Researcher: The target is ADP-ribosylation factor-like protein 1 from Agaricineae, possibly just one domain of it, and the binder is a nanobody.

Target sequence: MGKTANIAFWGLDVAEMTTLIHALKTGKYEKQSASIHPFVENIKIKGVTFKATIPSGNESARRSFRPSLPDFDGIVYVADNTDSESSSMAKEDIESLLGDKAISRPILILIPTSDASGTLNEKKLVEELGVAKLVGEKGGSQVSIFAYSLSTIQHEGYQEGFEWLVKYLSQ

Starting nanobody: QVQLVESGGGLVQAGGSLRLSCAASGSDIRFSFVGWYRQAPGKQRELVAAIFGEQPPTYADSVKGRFTLSRDNAKNTVYLQMNSLKPEDTAVYYCNVISGGQYWGQGTQVTVSS

A model of the two together, with the target as the first chain:
Amino acid sequence: MGKTANIAFWGLDVAEMTTLIHALKTGKYEKQSASIHPFVENIKIKGVTFKATIPSGNESARRSFRPSLPDFDGIVYVADNTDSESSSMAKEDIESLLGDKAISRPILILIPTSDASGTLNEKKLVEELGVAKLVGEKGGSQVSIFAYSLSTIQHEGYQEGFEWLVKYLSQ
Amino acid sequence: QVQLVESGGGLVQAGGSLRLSCAASGSDIRFSFVGWYRQAPGKQRELVAAIFGEQPPTYADSVKGRFTLSRDNAKNTVYLQMNSLKPEDTAVYYCNVISGGQYWGQGTQVTVSS
């Protein structure tokens, strides 16, 4: 039996979101450009069809979409961790989402890493965001964090993240 | 649940005008992507015009200068004013909203006779 869920990708790096969804659909790492308009892609993972909305690459248009996020079944936040300023902006953005009482649906946080070692790891980000009590709990955590890399042939982290989301939505 | 009702279609002579309406409920169009698409028989849907946030509306090249998209936030309704209509504009026109998912109206037929 198939289940369908409407999810929204969110974050400051729309091109990275677009690249991730392309990899999920095709199995290929190929950098993508951010779209001017939001668009929807279907991805199927473990019997769930995710209708994934990718926001506009135009910052003003993306911000105008923010109030609609509570209407989605889940949110996939792609964090920017390329430098300390970008990491700080992502932290503030994530804290805003976590503090939004209108958002009662699961939030999956994905952290892209580089081949070398990455600029942040998930444990450090969890500590800095203060979300440790919400992550890793069986049967109830609204938030989960996974690091991933698209620059290798390994699909680590993002597959685990979406499997967590599937499990959450199947309960 | 989001519902979209298109109206304003019909039969018109080439060179004429029509005004399409898309009334939305269950979604606030101020915070939504709203697009008008059209689909001629046997063809894929194509984007005609879109409005999103406080950005100016965008238009397909084939309709630029002839079509004008506007939004009435108080009525939660989007309008497509179609002037200088051509037989090539003949299609079913659909309202599309992206907000908590993607939603389509039932469509309204526009037929432009030569």

Numbering runs sequentially along each chain, with no antibody scheme. Where is the site?

Modeller: It spans the target's loop at Ile36 to Pro38, strand residues including Val40 and Thr53, and a helical stretch from Ser60 to Ser68. Every structure and binding effect here comes from computation, not experiment.

Researcher: What does the first round, Phe33Trp in the binder's CDR1, do?

Modeller: It is predicted to boost binding. Phe33 lay against the target's His37 and Pro38. Tryptophan keeps Pro38, reaches Thr53, Pro55 and Phe65, and hydrogen-bonds to the backbone of Ala61. Its larger ring and NH donor probably outweigh losses elsewhere, including the bond from binder Thr58 to His37. Trp33 stays.

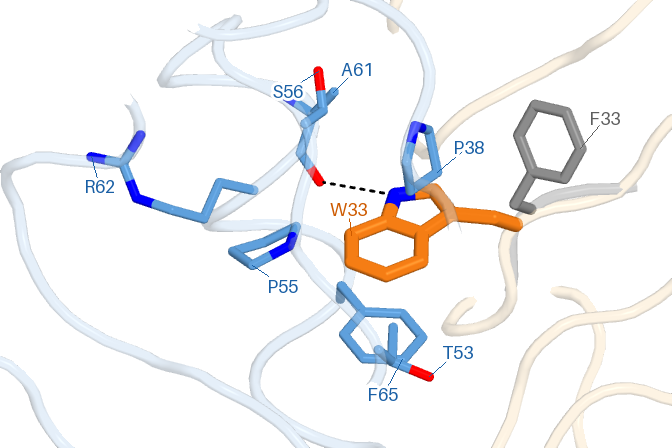
Phe33Trp near target Pro38, Pro55, Ala61 and Phe65, with the old side chain gray, the new one orange and target residues blue. In every panel, a dashed line is a polar contact in that particular model; a bond that most other predictions lack is treated as absent in the text.

Researcher: And Phe31Gln, in the same loop?

Modeller: Computed binding goes down sharply. Phe31 rests on the target's Pro67 while its backbone hydrogen-bonds to Ser68. With glutamine, no reliable bound arrangement emerges. A polar chain may be a poor substitute for a ring against proline.

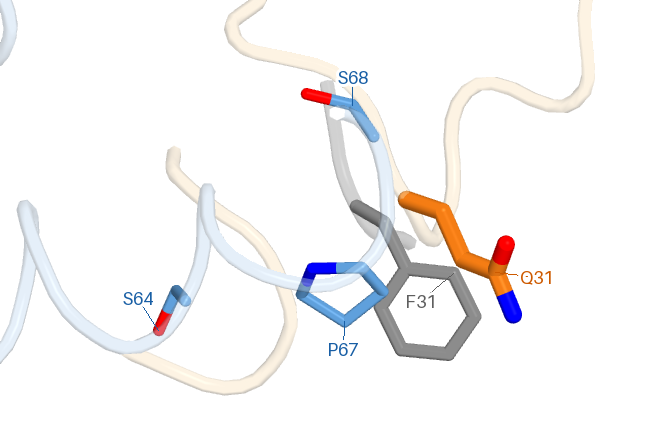
Phe31Gln with target Ser64, Pro67 and Ser68.

Researcher: What about Ile98Phe in CDR3?

Modeller: The calculation strongly disfavors it. Ile98 sits against the target's Phe65, and the variant cannot be placed with confidence. The ring may be too bulky for that space.

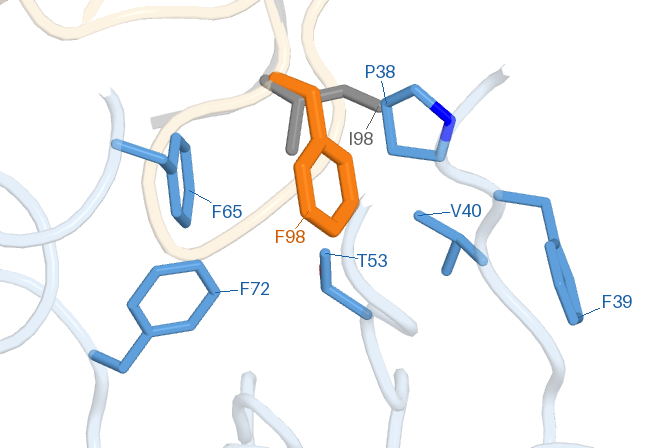
Ile98Phe, overlaid on the earlier design's pose, with target Pro38, Val40 and Phe65.

Researcher: How does Phe31Ile fare?

Modeller: Predicted binding is greatly reduced, with no dependable pose. Isoleucine is nonpolar too, so hydrophobicity alone seems insufficient to replace the ring on the target's Pro67.

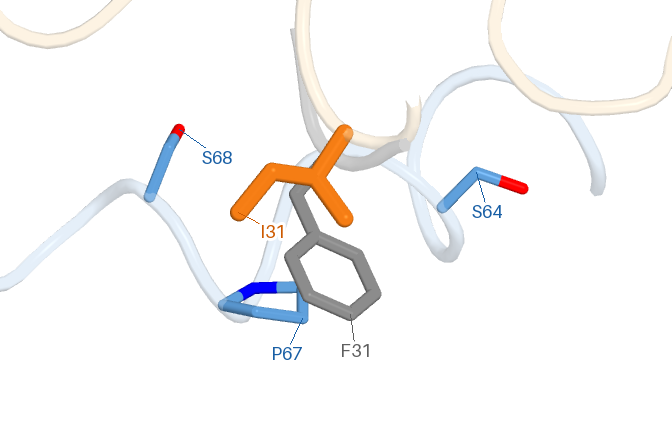
Phe31Ile beside target Ser64, Pro67 and Ser68.

Researcher: And Phe52Leu in CDR2?

Modeller: Predicted binding is improved. Leucine keeps phenylalanine's contacts with the target's His37 and Pro38 and adds Ile36, although binder Gln55 slips off Ser60 and Ala61. A smaller, branched side chain may fit this loop more closely. Leu52 joins Trp33 in the best design so far.

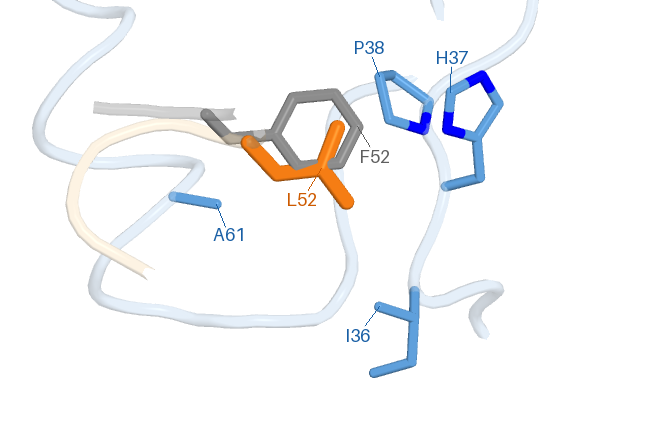
Phe52Leu with target Ile36, His37 and Pro38.

Researcher: What happens with Trp33Ile?

Modeller: It is predicted to be highly deleterious. Trp33 now spans the target's Pro38, Thr53, Pro55, Ser56 and Phe65 and bonds to Ala61. The variant finds no convincing pose, plausibly because isoleucine lacks both the reach and the donor.

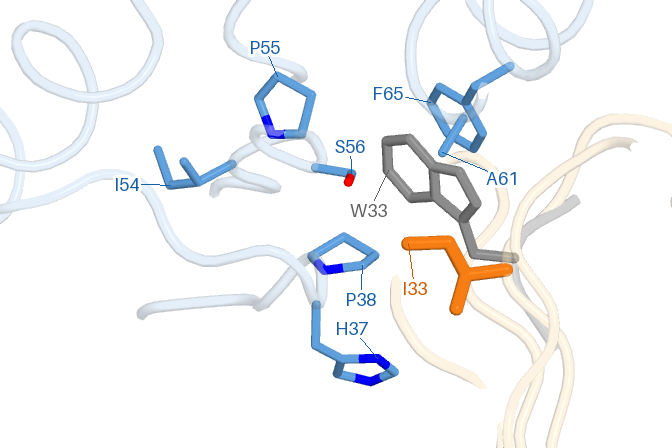
Trp33Ile, overlaid on the earlier design's pose, with target Pro38, Pro55, Ala61 and Phe65.

Researcher: And Phe31Leu?

Modeller: Computed binding drops steeply, and the binder's placement becomes uncertain. Any of these residues could offer a backbone bond to the target's Ser68, so the flat ring on Pro67 is probably what glutamine, isoleucine and leucine all miss.

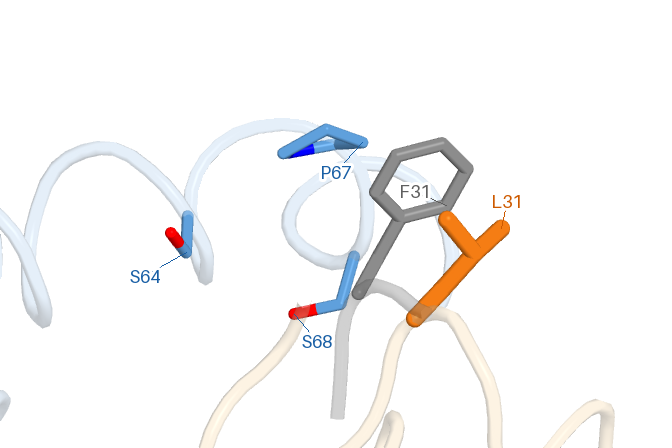
Phe31Leu near target Ser64, Pro67 and Ser68.

Researcher: What does Tyr103Ser do in CDR3?

Modeller: It is predicted to diminish binding greatly. Tyr103 only grazes the target's Asn6, and serine makes no lasting contact, which hardly explains the drop. However, binder Trp33 also shifts toward His37, losing Pro55, Phe65 and its bond to Ala61. Tyrosine may support the binder's shape.

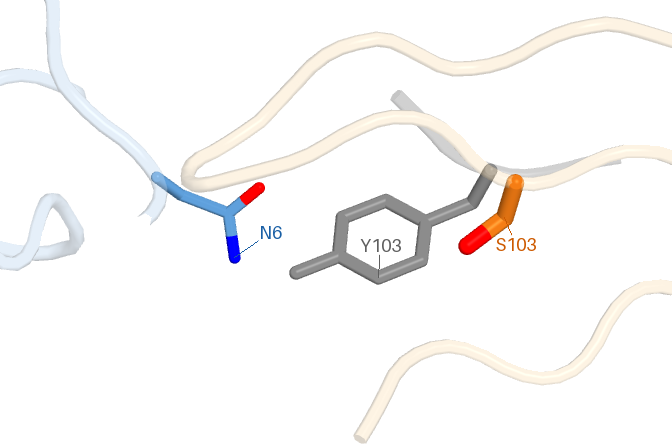
Tyr103Ser with target Asn6.

Researcher: How about Ser99Ala together with Gly101Thr?

Modeller: The pair is heavily disfavored by the calculation. Ser99 brushes the target's Phe65, Ser68, Asp71 and Phe72, and Gly101 skims Asn6 and Phe72. The variant has no trustworthy pose. Losing a hydroxyl or glycine's flexibility could matter, but the edits cannot be separated.

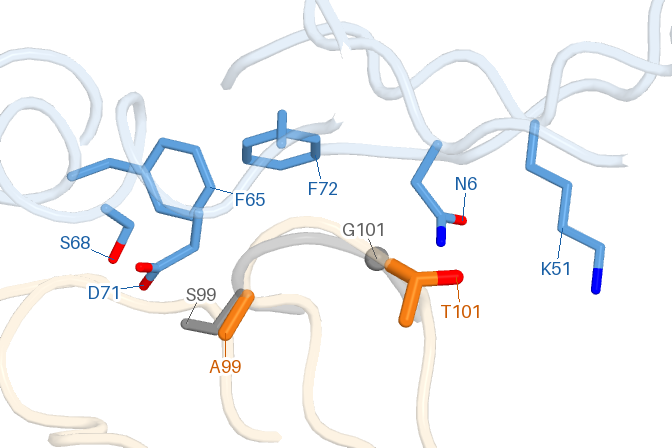
Ser99Ala and Gly101Thr, overlaid on the earlier design's pose, with target Asn6, Ser68, Asp71 and Phe72.

Researcher: And Ile98Tyr with Gly100Ile?

Modeller: Predicted binding is much reduced, again without a settled pose. Ile98 nestles against the target's Pro38 and Phe65, while Gly100 lightly meets Asn6, Asp71 and Phe72. Both edits add bulk, so crowding is plausible, as with Ile98Phe, but either could be responsible.

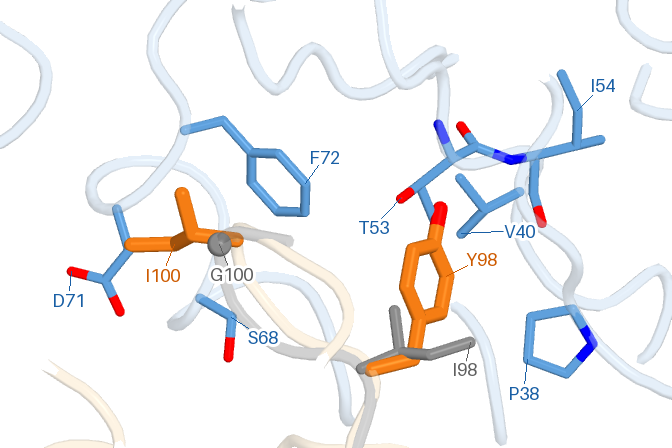
Ile98Tyr and Gly100Ile, overlaid on the earlier design's pose, with target Pro38, Val40, Asp71 and Phe72.

Researcher: What comes of Glu54Asp with Gln55Glu in CDR2?

Modeller: Together they are predicted to be beneficial. Position 54 just grazes the target's Ser64 either way. Gln55 touched Asn58, and Glu55 keeps that while also contacting and hydrogen-bonding to Ser60. A carboxylate is a good acceptor for a serine hydroxyl, though this round alone cannot divide the credit. Both edits carry forward.

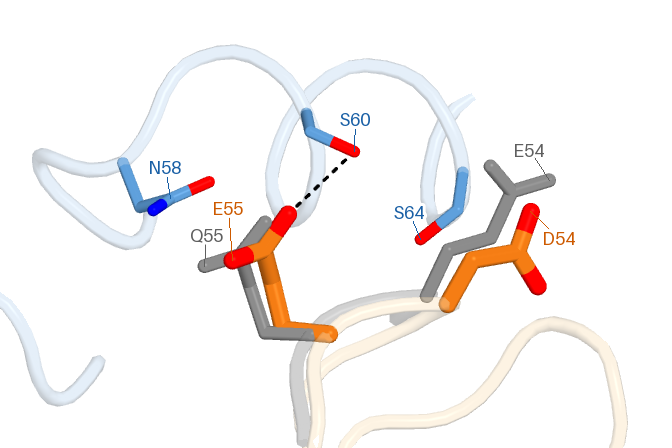
Glu54Asp and Gln55Glu with target Asn58, Ser60 and Ser64.

Researcher: And Ser99Thr?

Modeller: Predicted binding is essentially unchanged. Threonine hydrogen-bonds to the target's Ser68, which serine only brushed, but a new bond need not bring a net gain. Ser99 stays.

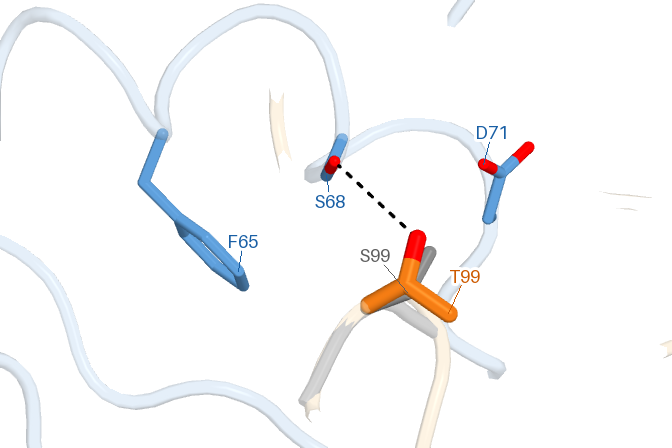
Ser99Thr with target Phe65, Ser68 and Asp71.

Researcher: What about Glu55Gln, keeping Asp54?

Modeller: Computed binding goes down. Glutamine still bonds to the target's Ser60 but trades Asn58 for Ala61. Binder Leu52 and Thr58 gain contacts, yet Phe31 and Trp33 lose their hydrogen bonds, and Trp33 leaves Pro55. Glutamate therefore seems to matter in itself, perhaps by holding the binder in a better position, and it stays.

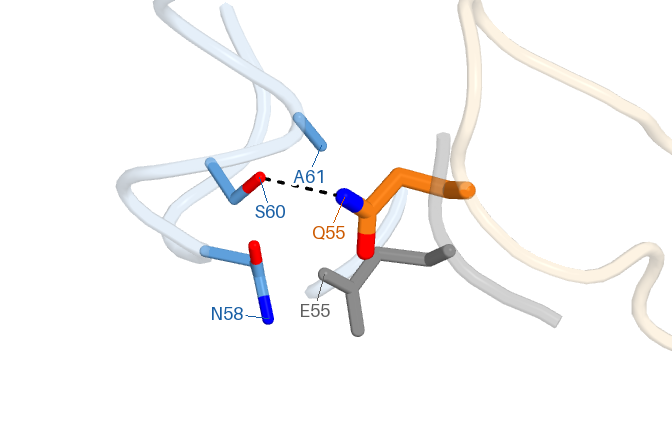
Glu55Gln with target Asn58, Ser60 and Ala61.

Researcher: And Gln102Glu in CDR3?

Modeller: That is predicted to be neutral. Both similarly shaped side chains lie against the target's Val40, and the charge appears to matter little. Gln102 is kept.

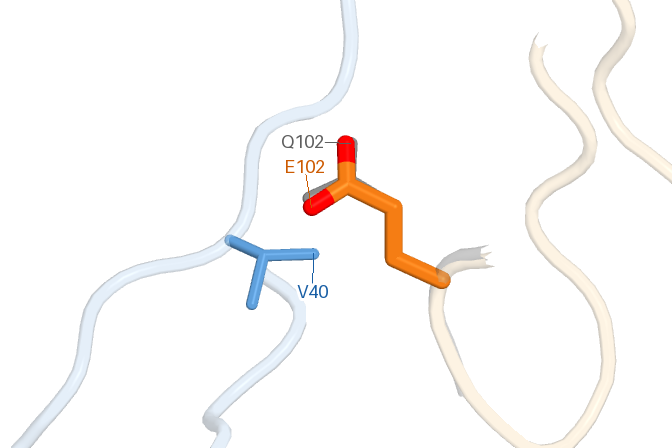
Gln102Glu with target Val40.

Researcher: What does Phe31Leu with Glu55Tyr do?

Modeller: The combination is predicted to diminish binding severely, leaving no credible pose. It removes the ring on the target's Pro67 and the carboxylate at Ser60. Phe31Leu was already very damaging alone, so tyrosine's own effect is unclear.

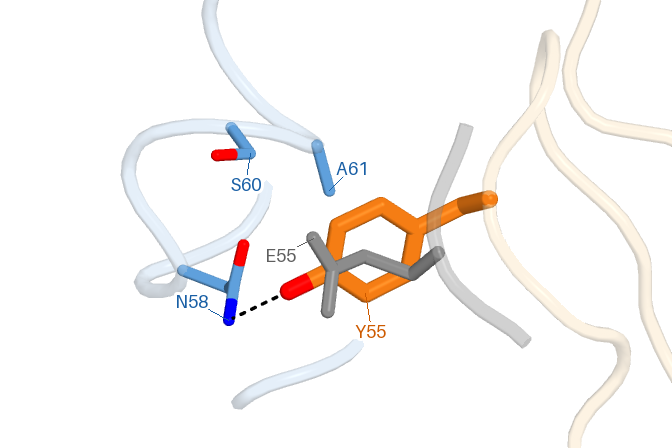
Glu55Tyr with target Asn58, Ser60 and Ala61.

Researcher: Which design comes out best overall?

Modeller: The one carrying Phe33Trp, Phe52Leu, Glu54Asp and Gln55Glu. Its predicted binding is far better than the start's, and its interface is modelled with confidence.

Final sequence: QVQLVESGGGLVQAGGSLRLSCAASGSDIRFSWVGWYRQAPGKQRELVAAILGDEPPTYADSVKGRFTLSRDNAKNTVYLQMNSLKPEDTAVYYCNVISGGQYWGQGTQVTVSS

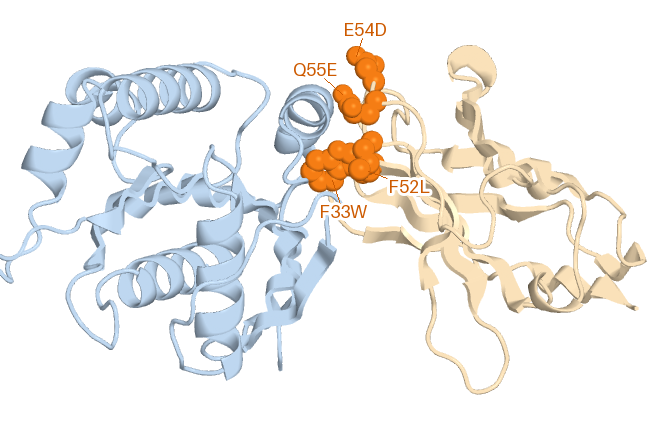
The whole final complex, with the target pale blue, the binder pale orange and side chains that differ from the start as orange spheres.

Researcher: So what does this target want from a binder?

Modeller: The predictions favor aromatic rings in CDR1: Phe31 on the target's Pro67, and Trp33 against Pro38, Pro55 and Phe65, bonding to the Ala61 backbone. They favor aliphatic side chains nearby, with Leu52 along target Ile36 to Pro38 and Ile98 against Pro38 and Phe65. Glutamate is preferred at binder position 55, facing Asn58 and Ser60. Framework Leu47 on the target's His37 and Gln102 on Val40 complete the interface.

Binder position 99 tolerates serine or threonine, and 102 glutamine or glutamate. The calculations argue against losing the rings at 31 and 33, putting one at 98, or shrinking Tyr103 to serine. Replacing Gly100 or Gly101 also looks risky, though that evidence comes only from paired edits.